Antibody mutations against a flavodoxin-like domain

The surface this antibody covers is a largely hydrophobic patch, formed by two helical stretches and nearby loops, with an arginine and glutamates among its aromatic and aliphatic side chains. It belongs to a flavodoxin-like domain-containing protein from Thermodesulfobacteriota. All structures and binding effects described here are computed, and none is measured.

Target sequence: MDLYYFSYTGTSKEIALALARRFNAIPKEIKTYSFPYSFWLLLSFIPGFEIRANFEPPQSPYGVLVFPKWTFNCPPVTYFLKKISFEKLILIITYGGWREIPYGEYYKKLASKNCKEVEVIYIKRKLWERKKELSLLEIERNIKEVLNQFK

Starting antibody Fv: VH: QVQLVQSGAEVKKPGSSVKVSCKASGGSDTYYFISWVRQAPGQGLEYLGEVYLKPPSSNYNKKFKGRVTITADKSTSTAYMELSSLRSEDTAVYYCAREYFDPGNPFDAFDYWGQGTMVTVSS VL: DVVMTQSPLSLPVTLGQPASISCRSSQSVFLLQLLFLSNWFQQRPGQSPRRLIYKGFIRDSGVPDRFSGSGSGTDFTLKISRVEAEDVGVYYCMQGGEDPPTFGQGTKLEIK

Co-folded model of the target and the binder:
């Protein structure tokens, strides 16, 4: 399985690194420009807007992508999802505020143009900070169920 | 043509609960919220919370946390707002309103409103 | 929570004259954010609120072109170029940029 992440404040990276250890996978960073926070915030209000990003190519039909919820759009992730395809893809969305479900439904729909099966897992940042091991076990179980790794 | 139809007026005693329904019809099954807003007599508008219908997901104004529960039944396109531990200051007209949400056009709030439901809390 | 402060709270206007209602936000992250997430509603006597302006300046369907919305900094303005008798009611601004959405106190427009 390919494990990707995009992270600005570090929570998505922390989760991706923990999962990489659990699945014995190499974490693949989605890299992009070093814009200041205020510029990223502005761009997050432009739905569908892409920002070019660099990433290692997929090596497996199965993917996991960990990324944050921004207001309406995470432009490097939008770029990434338009460029890749998987048989099964799991989106793991970290969020702090409201409306994570519509955000995830948007990205599920976007990814489904290139991926056969897409599932979404939502992780509240404060819950992760408070209960990392329990949260990690729940995420791992859900990934294994979706990817049928218990066959 | 979207239409939001609310349940009828209610008279309640302090300490009881009220549950108001809001049925959406005439629209597509696209992604939207039903939000709840109240207006006490002679007062302004006050936001209570929202529910996303498909799949159901709710958010609440922290001012009402613990007293308000907002749910949805996607099979009937109906949202519900329940307010518990009623007080006389909860006497108001309760409105539902739709927020159309599409990531391509996300700034389309409260384009349709229900007719309002008067809730009177008196001993 | 973002506090929306309307001015004036009462607005008597002579028929055919312009009217202007201001709304100020207690917080600003970015001007464009507040402008795109600002809304204006009209509530005629005995009726539900009706959306007039959304995305700061877009008139809703069926809203006469005498209504316009604008913003600068933390300030938003609803203008009516020529007030008509049917414009009587209470006008509310609302911000949708920060959770929860919040309304101004309302401005009651009356004909002198």
């Amino acid at each position: 399985m390919d494990l990707y992440y995009f992270s600005y404040t570090g929570t998505s990276k922390e989760i991706a690194l923990a999962l990489a250890r659990r699945f014995n996978a190499i974490p693949k960073e989605i890299k992009t420009y070093s814009f200041p926070y205020s510029f990223w915030l502005l761009l997050s209000f432009i739905p569908g807007f892409e920002i070019r990003a660099n990433f290692e190519p997929p090596q497996s039909p199965y993917g996991v992508l960990v990324f944050p919820k921004w207001t309406f759009n995470c432009p490097p992730v939008t770029y990434f999802l338009k460029k890749i395809s998987f048989e099964k893809l799991i989106l793991i969305i970290t969020y702090g505020g409201w409306r994570e479900i519509p955000y995830g439904e948007y990205y599920k729909k976007l990814a489904s143009k290139n991926c056969k099966e897409v599932e979404v897992i939502y992780i509240k940042r404060k819950l992760w900070e408070r209960k990392k091991e329990l949260s990690l076990l729940e995420i791992e179980r859900n990934i294994k169920e979706v990817l049928n790794q218990f066959k | 043509q979207v239409q939001l139809v609310q349940s009828g007026a209610e008279v309640k005693k302090p300490g009881s609960s009220v549950k108001v329904s809001c049925k959406a019809s005439g629209g597509s099954d696209t992604y939207y919220f039903i939000s709840w807003v109240r207006q006490a007599p002679g007062q302004g508008l006050e936001y209570l919370g929202e529910v996303y219908l498909k799949p159901p997901s709710s958010n609440y104004n922290k001012k009402f946390k613990g007293r308000v529960t907002i749910t949805a039944d996607k099979s009937t396109s109906t949202a519900y707002m329940e307010l518990s531990s009623l007080r006389s200051e909860d006497t108001a007209v309760y409105y539902c309103a739709r927020e159309y949400f599409d990531p391509g056009n996300p700034f389309d709030a409260f384009d349709y409103w229900g007719q309002g439901t008067m809730v009177t809390v008196s001993s | 929570d973002v506090v929306m402060t309307q001015s004036p709270l009462s607005l008597p206007v002579t028929l055919g004259q312009p009217a202007s209602i201001s709304c100020r936000s207690s917080q600003s992250v970015f001007l464009l954010q507040l402008l795109f997430l600002s809304n204006w509603f009209q509530q005629r006597p005995g009726q539900s609120p009706r959306r007039l302006i959304y995305k700061g300046f877009i008139r809703d369907s069926g809203v006469p072109d005498r209504f316009s919305g604008s913003g600068s900094g933390t300030d938003f303005t609803l203008k009516i170029s020529r007030v008509e008798a049917e414009d009587v009611g209470v006008y509310y601004c609302m911000q949708g940029g920060e959770d929860p959405p919040t309304f101004g106190q309302g401005t009651k427009l009356e004909i002198k």

Antibody residues carry H: for the heavy chain or L: for the light chain, and target residues have no prefix. Numbering runs sequentially along each chain, without an antibody scheme. Each mutant is built on, and compared with, the best design so far, called the parent sequence.

Mutant 1 combines H:P103N, L:F36L and L:D99F. H:Pro103 in CDR-H3 rests against Tyr106, L:Phe36 in CDR-L1 has no stable contact, and L:Asp99 in CDR-L3 lies against Trp98. The set is predicted to strengthen binding and becomes the parent sequence. H:Asn103 hydrogen-bonds to the Phe72 backbone and nestles among Phe72, Pro102, Tyr103 and Tyr106. L:Leu36 grazes Phe45, and L:Phe99 meets Trp98, which loses contact with H:Tyr47 and H:Asn59. The new bond and an aromatic partner for the tryptophan may both contribute.

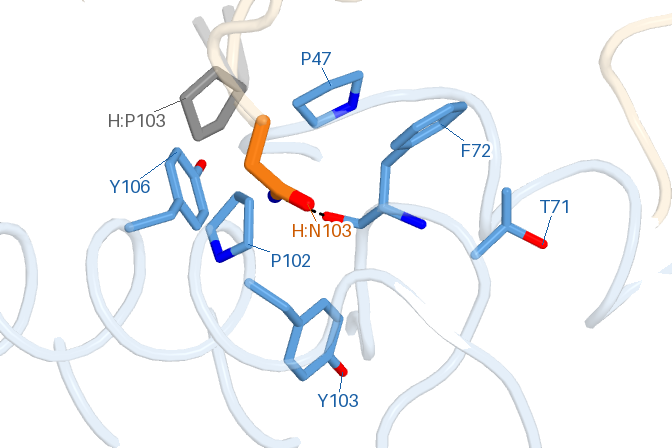
H:P103N near Phe72, Pro102, Tyr103 and Tyr106, with the old side chain gray, the new one orange and target residues blue. Each close-up shows one of several predicted models, with close polar atoms joined by dashes; some don't hold up in repeat predictions, and the text doesn't count them.

Mutant 2 carries H:F33Y, H:E99R and H:G104L. H:Phe33 in CDR-H1 covers Arg99 and Pro102, while in CDR-H3, H:Glu99 forms a salt bridge with Arg99 and H:Gly104 brushes Pro47 and Tyr106. The result is a large predicted loss. No reliable bound arrangement emerges, so new contacts cannot be read. Replacing the acidic partner of Arg99 with another positive charge is a plausible cause.

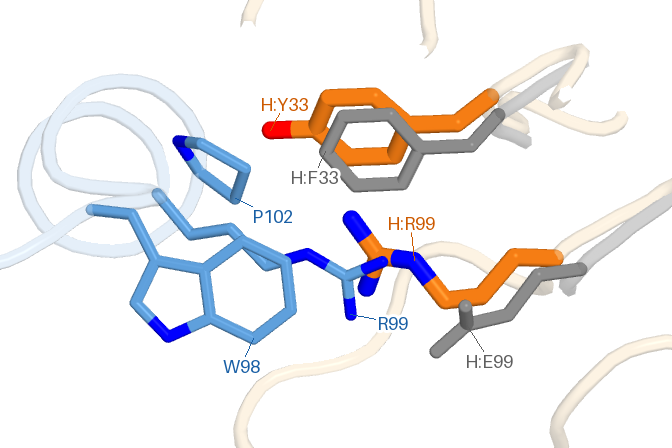
H:F33Y and H:E99R overlaid on the parent's pose, beside Trp98, Arg99 and Pro102.

Mutant 3 makes one change, H:Y100D, at a CDR-H3 residue with no lasting target contact. The modelled interaction gets weaker. The aspartate makes no steady contact either, but H:Phe101 leaves Arg99, and H:Asn103 loses its hydrogen bond and packing with Phe72. The tyrosine probably supports the loop shape that positions these neighbors.

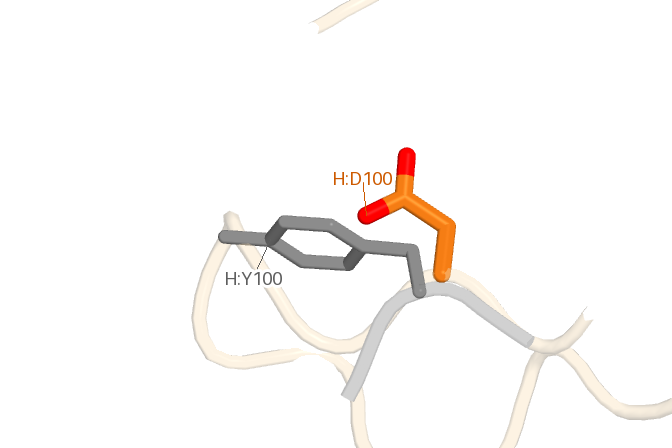
H:Y100D, with no target residue close enough to be drawn.

Mutant 4 brings together H:P55E, H:N103Y and L:P101I. H:Pro55 in CDR-H2 touches Ile101 and Glu105, H:Asn103 bonds to the Phe72 backbone, and L:Pro101 in CDR-L3 meets Trp98. The combination is favored by the calculation, and all three mutations are carried forward. H:Tyr103 keeps only Tyr106, L:Ile101 stays against Trp98, and H:Glu55 touches Ile101 while sitting near the like charge of Glu105. H:Tyr52 gains packing with Ile101 and Glu105 and a hydrogen bond to the latter. Better seating of CDR-H2 or a better fit at Trp98 may outweigh the apparent costs.

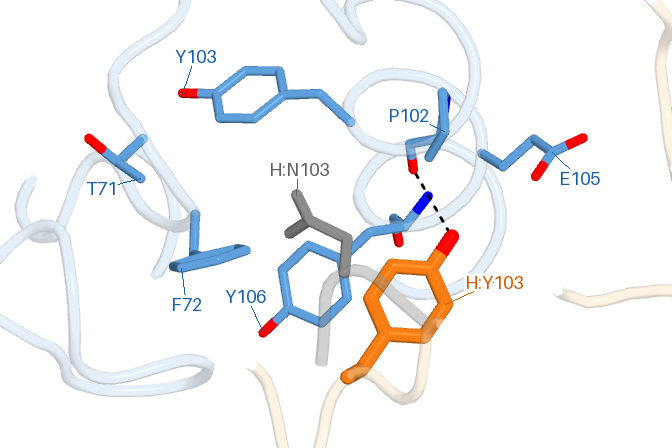
H:N103Y with Phe72, Pro102, Tyr103 and Tyr106.

Mutant 5 introduces H:E50Y, H:K54H and L:L36F. In CDR-H2, H:Glu50 lies against Trp98 and pairs with Arg99, and H:Lys54 pairs with Glu105. L:Leu36 rests on Phe45. These mutations are predicted to weaken binding. H:Tyr50 retains Trp98, H:His54 only skims Glu105, and L:Phe36 reaches both Phe45 and Phe72. The added hydrophobic contact seems too little to repay the lost salt bridges.

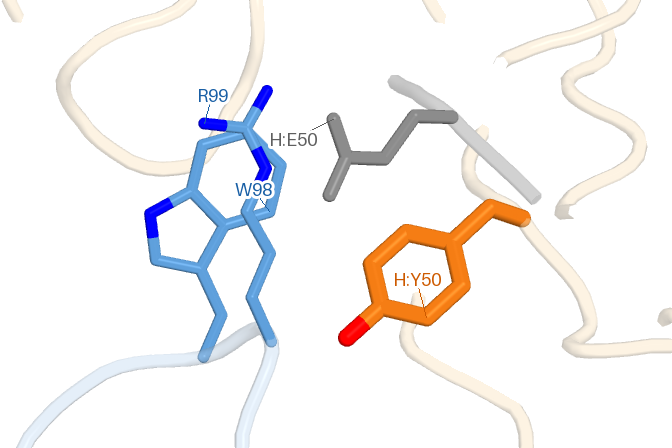
H:E50Y beside Trp98 and Arg99.

Mutant 6 consists of H:Y52F, H:N59W and H:F101S. H:Tyr52 touches Ile101 and Pro102 and hydrogen-bonds to Glu105, H:Asn59 in CDR-H2 grazes Trp98 and Arg99, and H:Phe101 lies against Phe72 and Pro102. The change is computed to be unfavorable. H:Trp59 spreads over Trp98, Arg99 and Pro102, but H:Phe52 keeps only Pro102, which H:Ser101 hardly reaches. Losing the hydroxyl and the CDR-H3 ring likely costs more than the tryptophan adds.

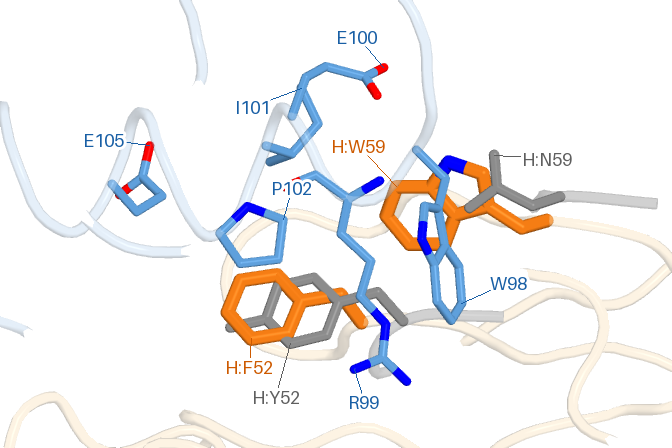
H:Y52F and H:N59W with Trp98, Arg99, Ile101, Pro102 and Glu105.

Mutant 7 has H:Y103L, L:L35I and L:L36W. H:Tyr103 contacts Tyr106, L:Leu35 in CDR-L1 has no steady partner, and L:Leu36 contacts Phe45. A predicted loss follows. H:Leu103 reaches Phe72, Tyr103 and Tyr106, while neither new light-chain residue holds a contact. The tryptophan may fit poorly beside Phe45, though the contacts alone do not settle the cause.

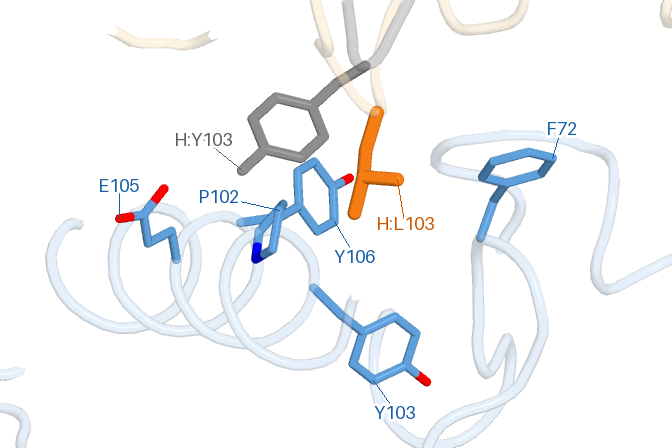
H:Y103L among Phe72, Tyr103 and Tyr106.

Mutant 8 is the single reversion H:Y103N, replacing a ring that touches only Tyr106. It gives a predicted gain and becomes the parent sequence. The asparagine recovers its hydrogen bond to the Phe72 backbone and its packing with Phe72, Pro102, Tyr103 and Tyr106. A compact amide apparently fits this site and satisfies a backbone group as the ring does not. This also suggests that mutant 4 owed its gain to one or both of its other mutations.

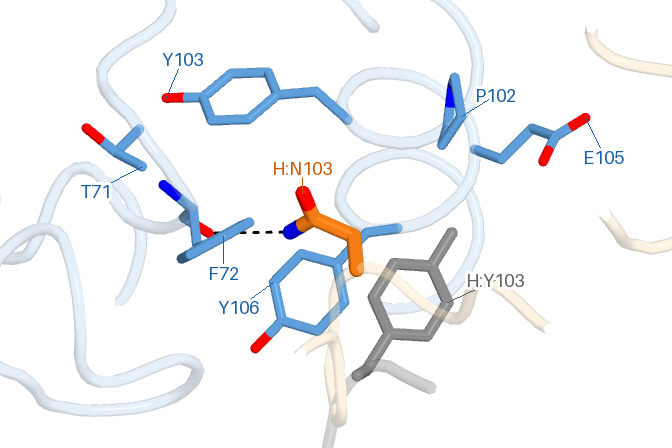
H:Y103N with Phe72, Pro102, Tyr103 and Tyr106.

Mutant 9 combines H:E55I, H:P106W and H:F107I. H:Glu55 touches Ile101, and in CDR-H3, H:Pro106 meets Pro47 and Phe72 while H:Phe107 meets Phe45 and Phe72. The set is disfavored by the calculation. The antibody shifts on the target: H:Trp106 keeps the proline's partners, H:Ile107 moves to Arg99 and Pro102, and H:Ile55 just brushes Glu105. H:Tyr52 loses Pro102 and its hydrogen bond. Redistributing bulk in CDR-H3 may disturb the fit as far away as CDR-H2.

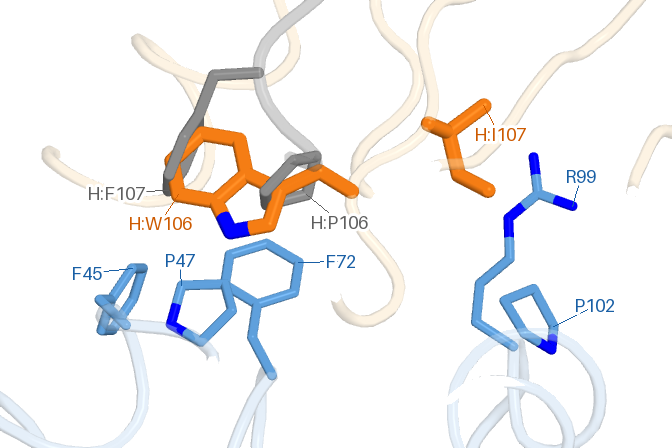
H:P106W and H:F107I with Phe45, Pro47, Phe72, Arg99 and Pro102.

Mutant 10 carries H:F33L, H:S57L and L:G97Y. H:Phe33 covers Arg99 and Pro102, H:Ser57 in CDR-H2 grazes Glu100 and Ile101, and L:Gly97 in CDR-L3 grazes Trp98. The modelled interaction gets much weaker. H:Leu57 gains packing with Ile101 and L:Tyr97 makes a backbone hydrogen bond to Trp98, but H:Leu33 has no stable contact and H:Tyr52 lets go of Glu105. The missing ring over Arg99 and Pro102 is a likely contributor.

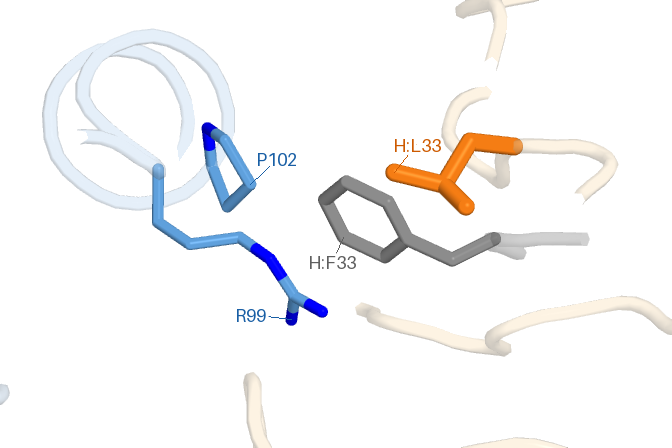
H:F33L beside Arg99 and Pro102.

Mutant 11 introduces H:E50W, H:N103W and L:L37W. H:Glu50 pairs with Arg99, H:Asn103 bonds to Phe72, and L:Leu37 in CDR-L1 rests on Phe45. This is computed to be strongly unfavorable. H:Trp50 touches Trp98 and Ile101, H:Trp103 touches Tyr106 and Lys109, and L:Trp37 touches Phe72 and Arg99. CDR-L3 gains backbone hydrogen bonds, yet the replaced residues' salt bridge and hydrogen bond are gone. Bulk seems a poor substitute for those specific pairings.

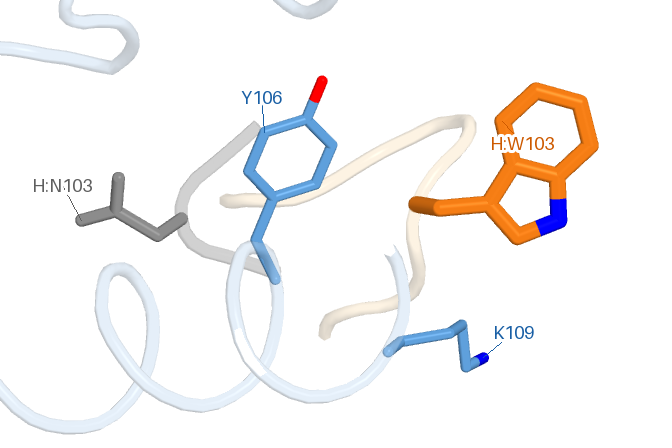
H:N103W near Tyr106 and Lys109, with the parent overlaid on the new pose.

Mutant 12 contains H:K54Y, H:E55W and H:N103L. The original residues supply, respectively, a salt bridge to Glu105, contact with Ile101 and the bond to the Phe72 backbone. Binding is predicted to weaken sharply. The complex is too uncertain to assign contacts, but removing polar partners from both CDR-H2 and CDR-H3 could explain the loss.

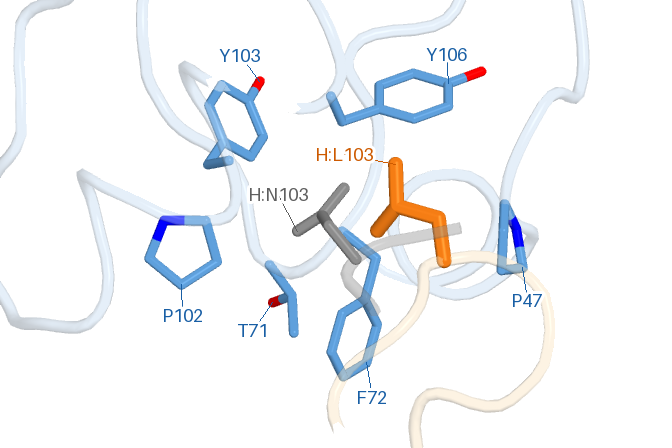
H:N103L with Phe72, Pro102, Tyr103 and Tyr106.

Mutant 13 joins H:N105A, L:Q33A and L:G97L. H:Asn105 in CDR-H3 has no steady contact, L:Gln33 in CDR-L1 touches Phe45 and hydrogen-bonds to the Leu41 backbone, and L:Gly97 skims Trp98. Predicted binding is about unchanged, and the parent sequence stays. H:Ala105 meets Phe72, and L:Ala33 and L:Leu97 both meet Phe45. The Leu41 bond disappears, as does the bond from H:Asn103 to Phe72, so new nonpolar packing may be offsetting lost hydrogen bonds.

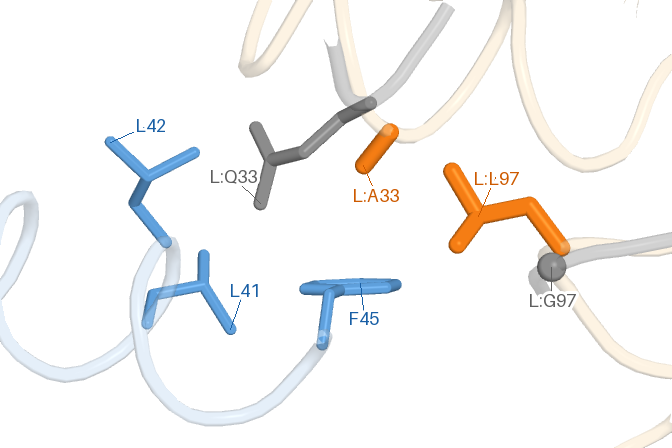
L:Q33A and L:G97L with Leu41, Leu42 and Phe45.

Mutant 14 has H:Y52N, L:F30L and L:F99I. H:Tyr52 spans Ile101, Pro102 and Glu105, L:Phe30 in CDR-L1 touches Ser38, and L:Phe99 lies against Trp98. The calculation strongly disfavors the set and yields no dependable placement of the antibody. Smaller side chains may fail to cover the surfaces these rings occupy, though their separate effects are unknown.

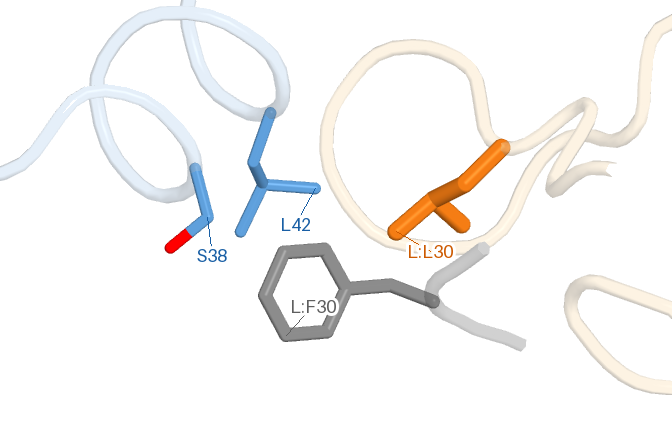
L:F30L overlaid on the parent's pose, near Ser38 and Leu42.

Mutant 15 combines H:N59D, H:N103D and L:G96P. H:Asn59 lightly touches Trp98 and Arg99, H:Asn103 bonds to the Phe72 backbone, and L:Gly96 in CDR-L3 brushes Trp98. The predicted loss is large, with no trustworthy structure to interpret. Aspartate lacks the amide's hydrogen-bond donor and at H:103 would place a charge among aromatic rings, while proline may distort CDR-L3.

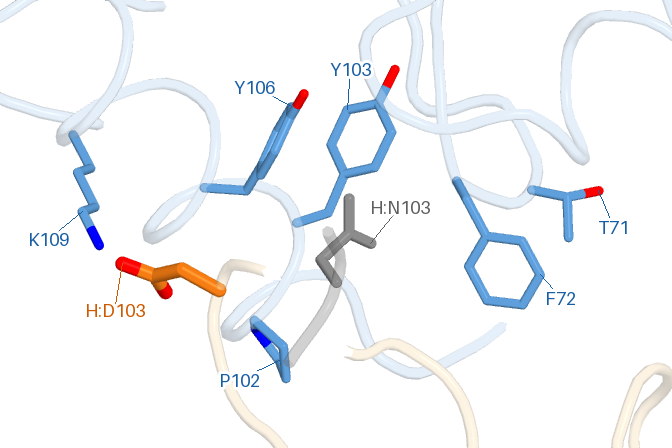
H:N103D overlaid on the parent's pose, near Phe72, Pro102, Tyr103 and Tyr106.

Mutant 16 carries H:E55I, H:E99Q and L:I101V. H:Glu55 touches Ile101 close to Glu105, H:Glu99 pairs with Arg99, and L:Ile101 meets Trp98. The computed effect is roughly neutral, and the mutations are not kept. H:Ile55 lies against Ile101 and Glu105, H:Gln99 hydrogen-bonds to Arg99, and L:Val101 loses steady contact. H:Tyr52 also loses Glu105. Relief of charge repulsion may balance these losses, with glutamine partly standing in for the salt bridge.

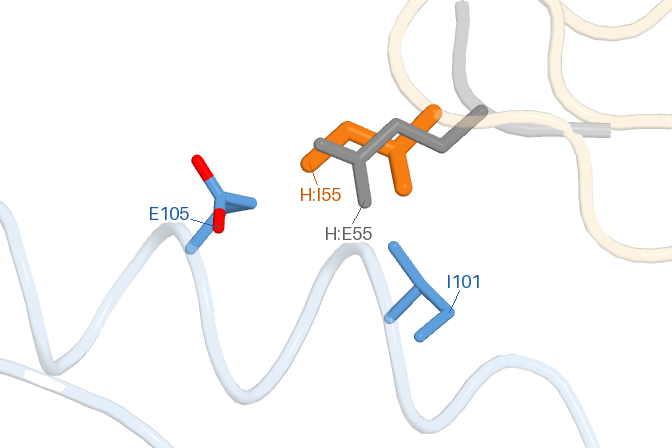
H:E55I beside Ile101 and Glu105.

Mutant 17 makes H:F33Y alone, adding a hydroxyl to the ring over Arg99 and Pro102. The modelled interaction stays about the same, and the parent sequence is retained. Tyrosine keeps the same partners, so the ring appears to be what matters. The loss in mutant 2 therefore probably traces to H:E99R, H:G104L or both.

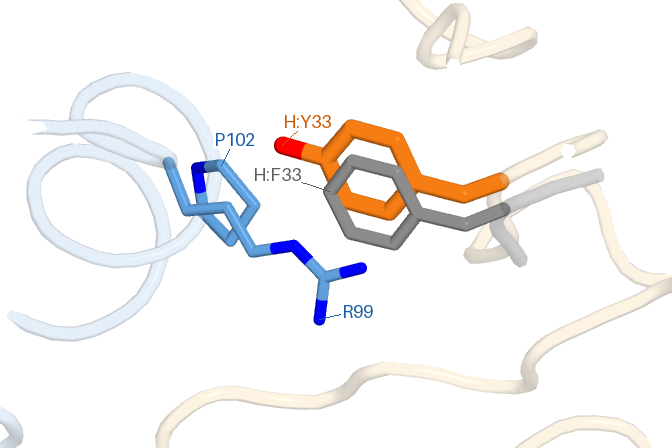
H:F33Y beside Arg99 and Pro102.

The best design overall is mutant 8, which differs from the start by H:P55E, H:P103N, L:F36L, L:D99F and L:P101I. It shows a large predicted gain over the starting antibody, with moderate confidence in the modelled interface.

Final sequence: VH: QVQLVQSGAEVKKPGSSVKVSCKASGGSDTYYFISWVRQAPGQGLEYLGEVYLKEPSSNYNKKFKGRVTITADKSTSTAYMELSSLRSEDTAVYYCAREYFDNGNPFDAFDYWGQGTMVTVSS VL: DVVMTQSPLSLPVTLGQPASISCRSSQSVFLLQLLLLSNWFQQRPGQSPRRLIYKGFIRDSGVPDRFSGSGSGTDFTLKISRVEAEDVGVYYCMQGGEFPITFGQGTKLEIK

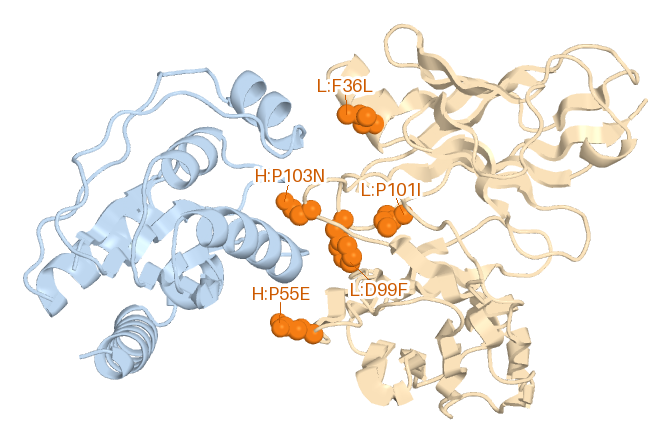
The whole final complex, with the target pale blue, the antibody pale orange and side chains that differ from the start as orange spheres.

The predictions favor a binder that covers this hydrophobic patch with rings and aliphatic groups while giving its polar groups specific partners. The clearest preference is a small neutral amide at H:103, beside the Phe72 backbone, where asparagine outperforms tyrosine in a direct comparison. At H:33, either phenylalanine or tyrosine suits Arg99 and Pro102. H:Tyr100 is favored over aspartate despite having no steady target contact.

Evidence from combined mutations is less certain. It favors H:Glu50 and H:Glu99 facing Arg99, with glutamine possibly tolerated at H:99, and H:Tyr52 and H:Lys54 facing Glu105. The modelled hydrophobic contact rests on H:Phe101, H:Pro106, H:Phe107 and L:Leu37 around Phe45 and Phe72, and on L:Phe99 and L:Ile101 at Trp98. The predictions argue against a positive charge facing Arg99, trading salt bridges for bulk, shrinking the interface aromatics, and putting a large ring or an acid at H:103. Extra contacts alone are a poor guide, since several mutants add them and are still predicted to bind more weakly.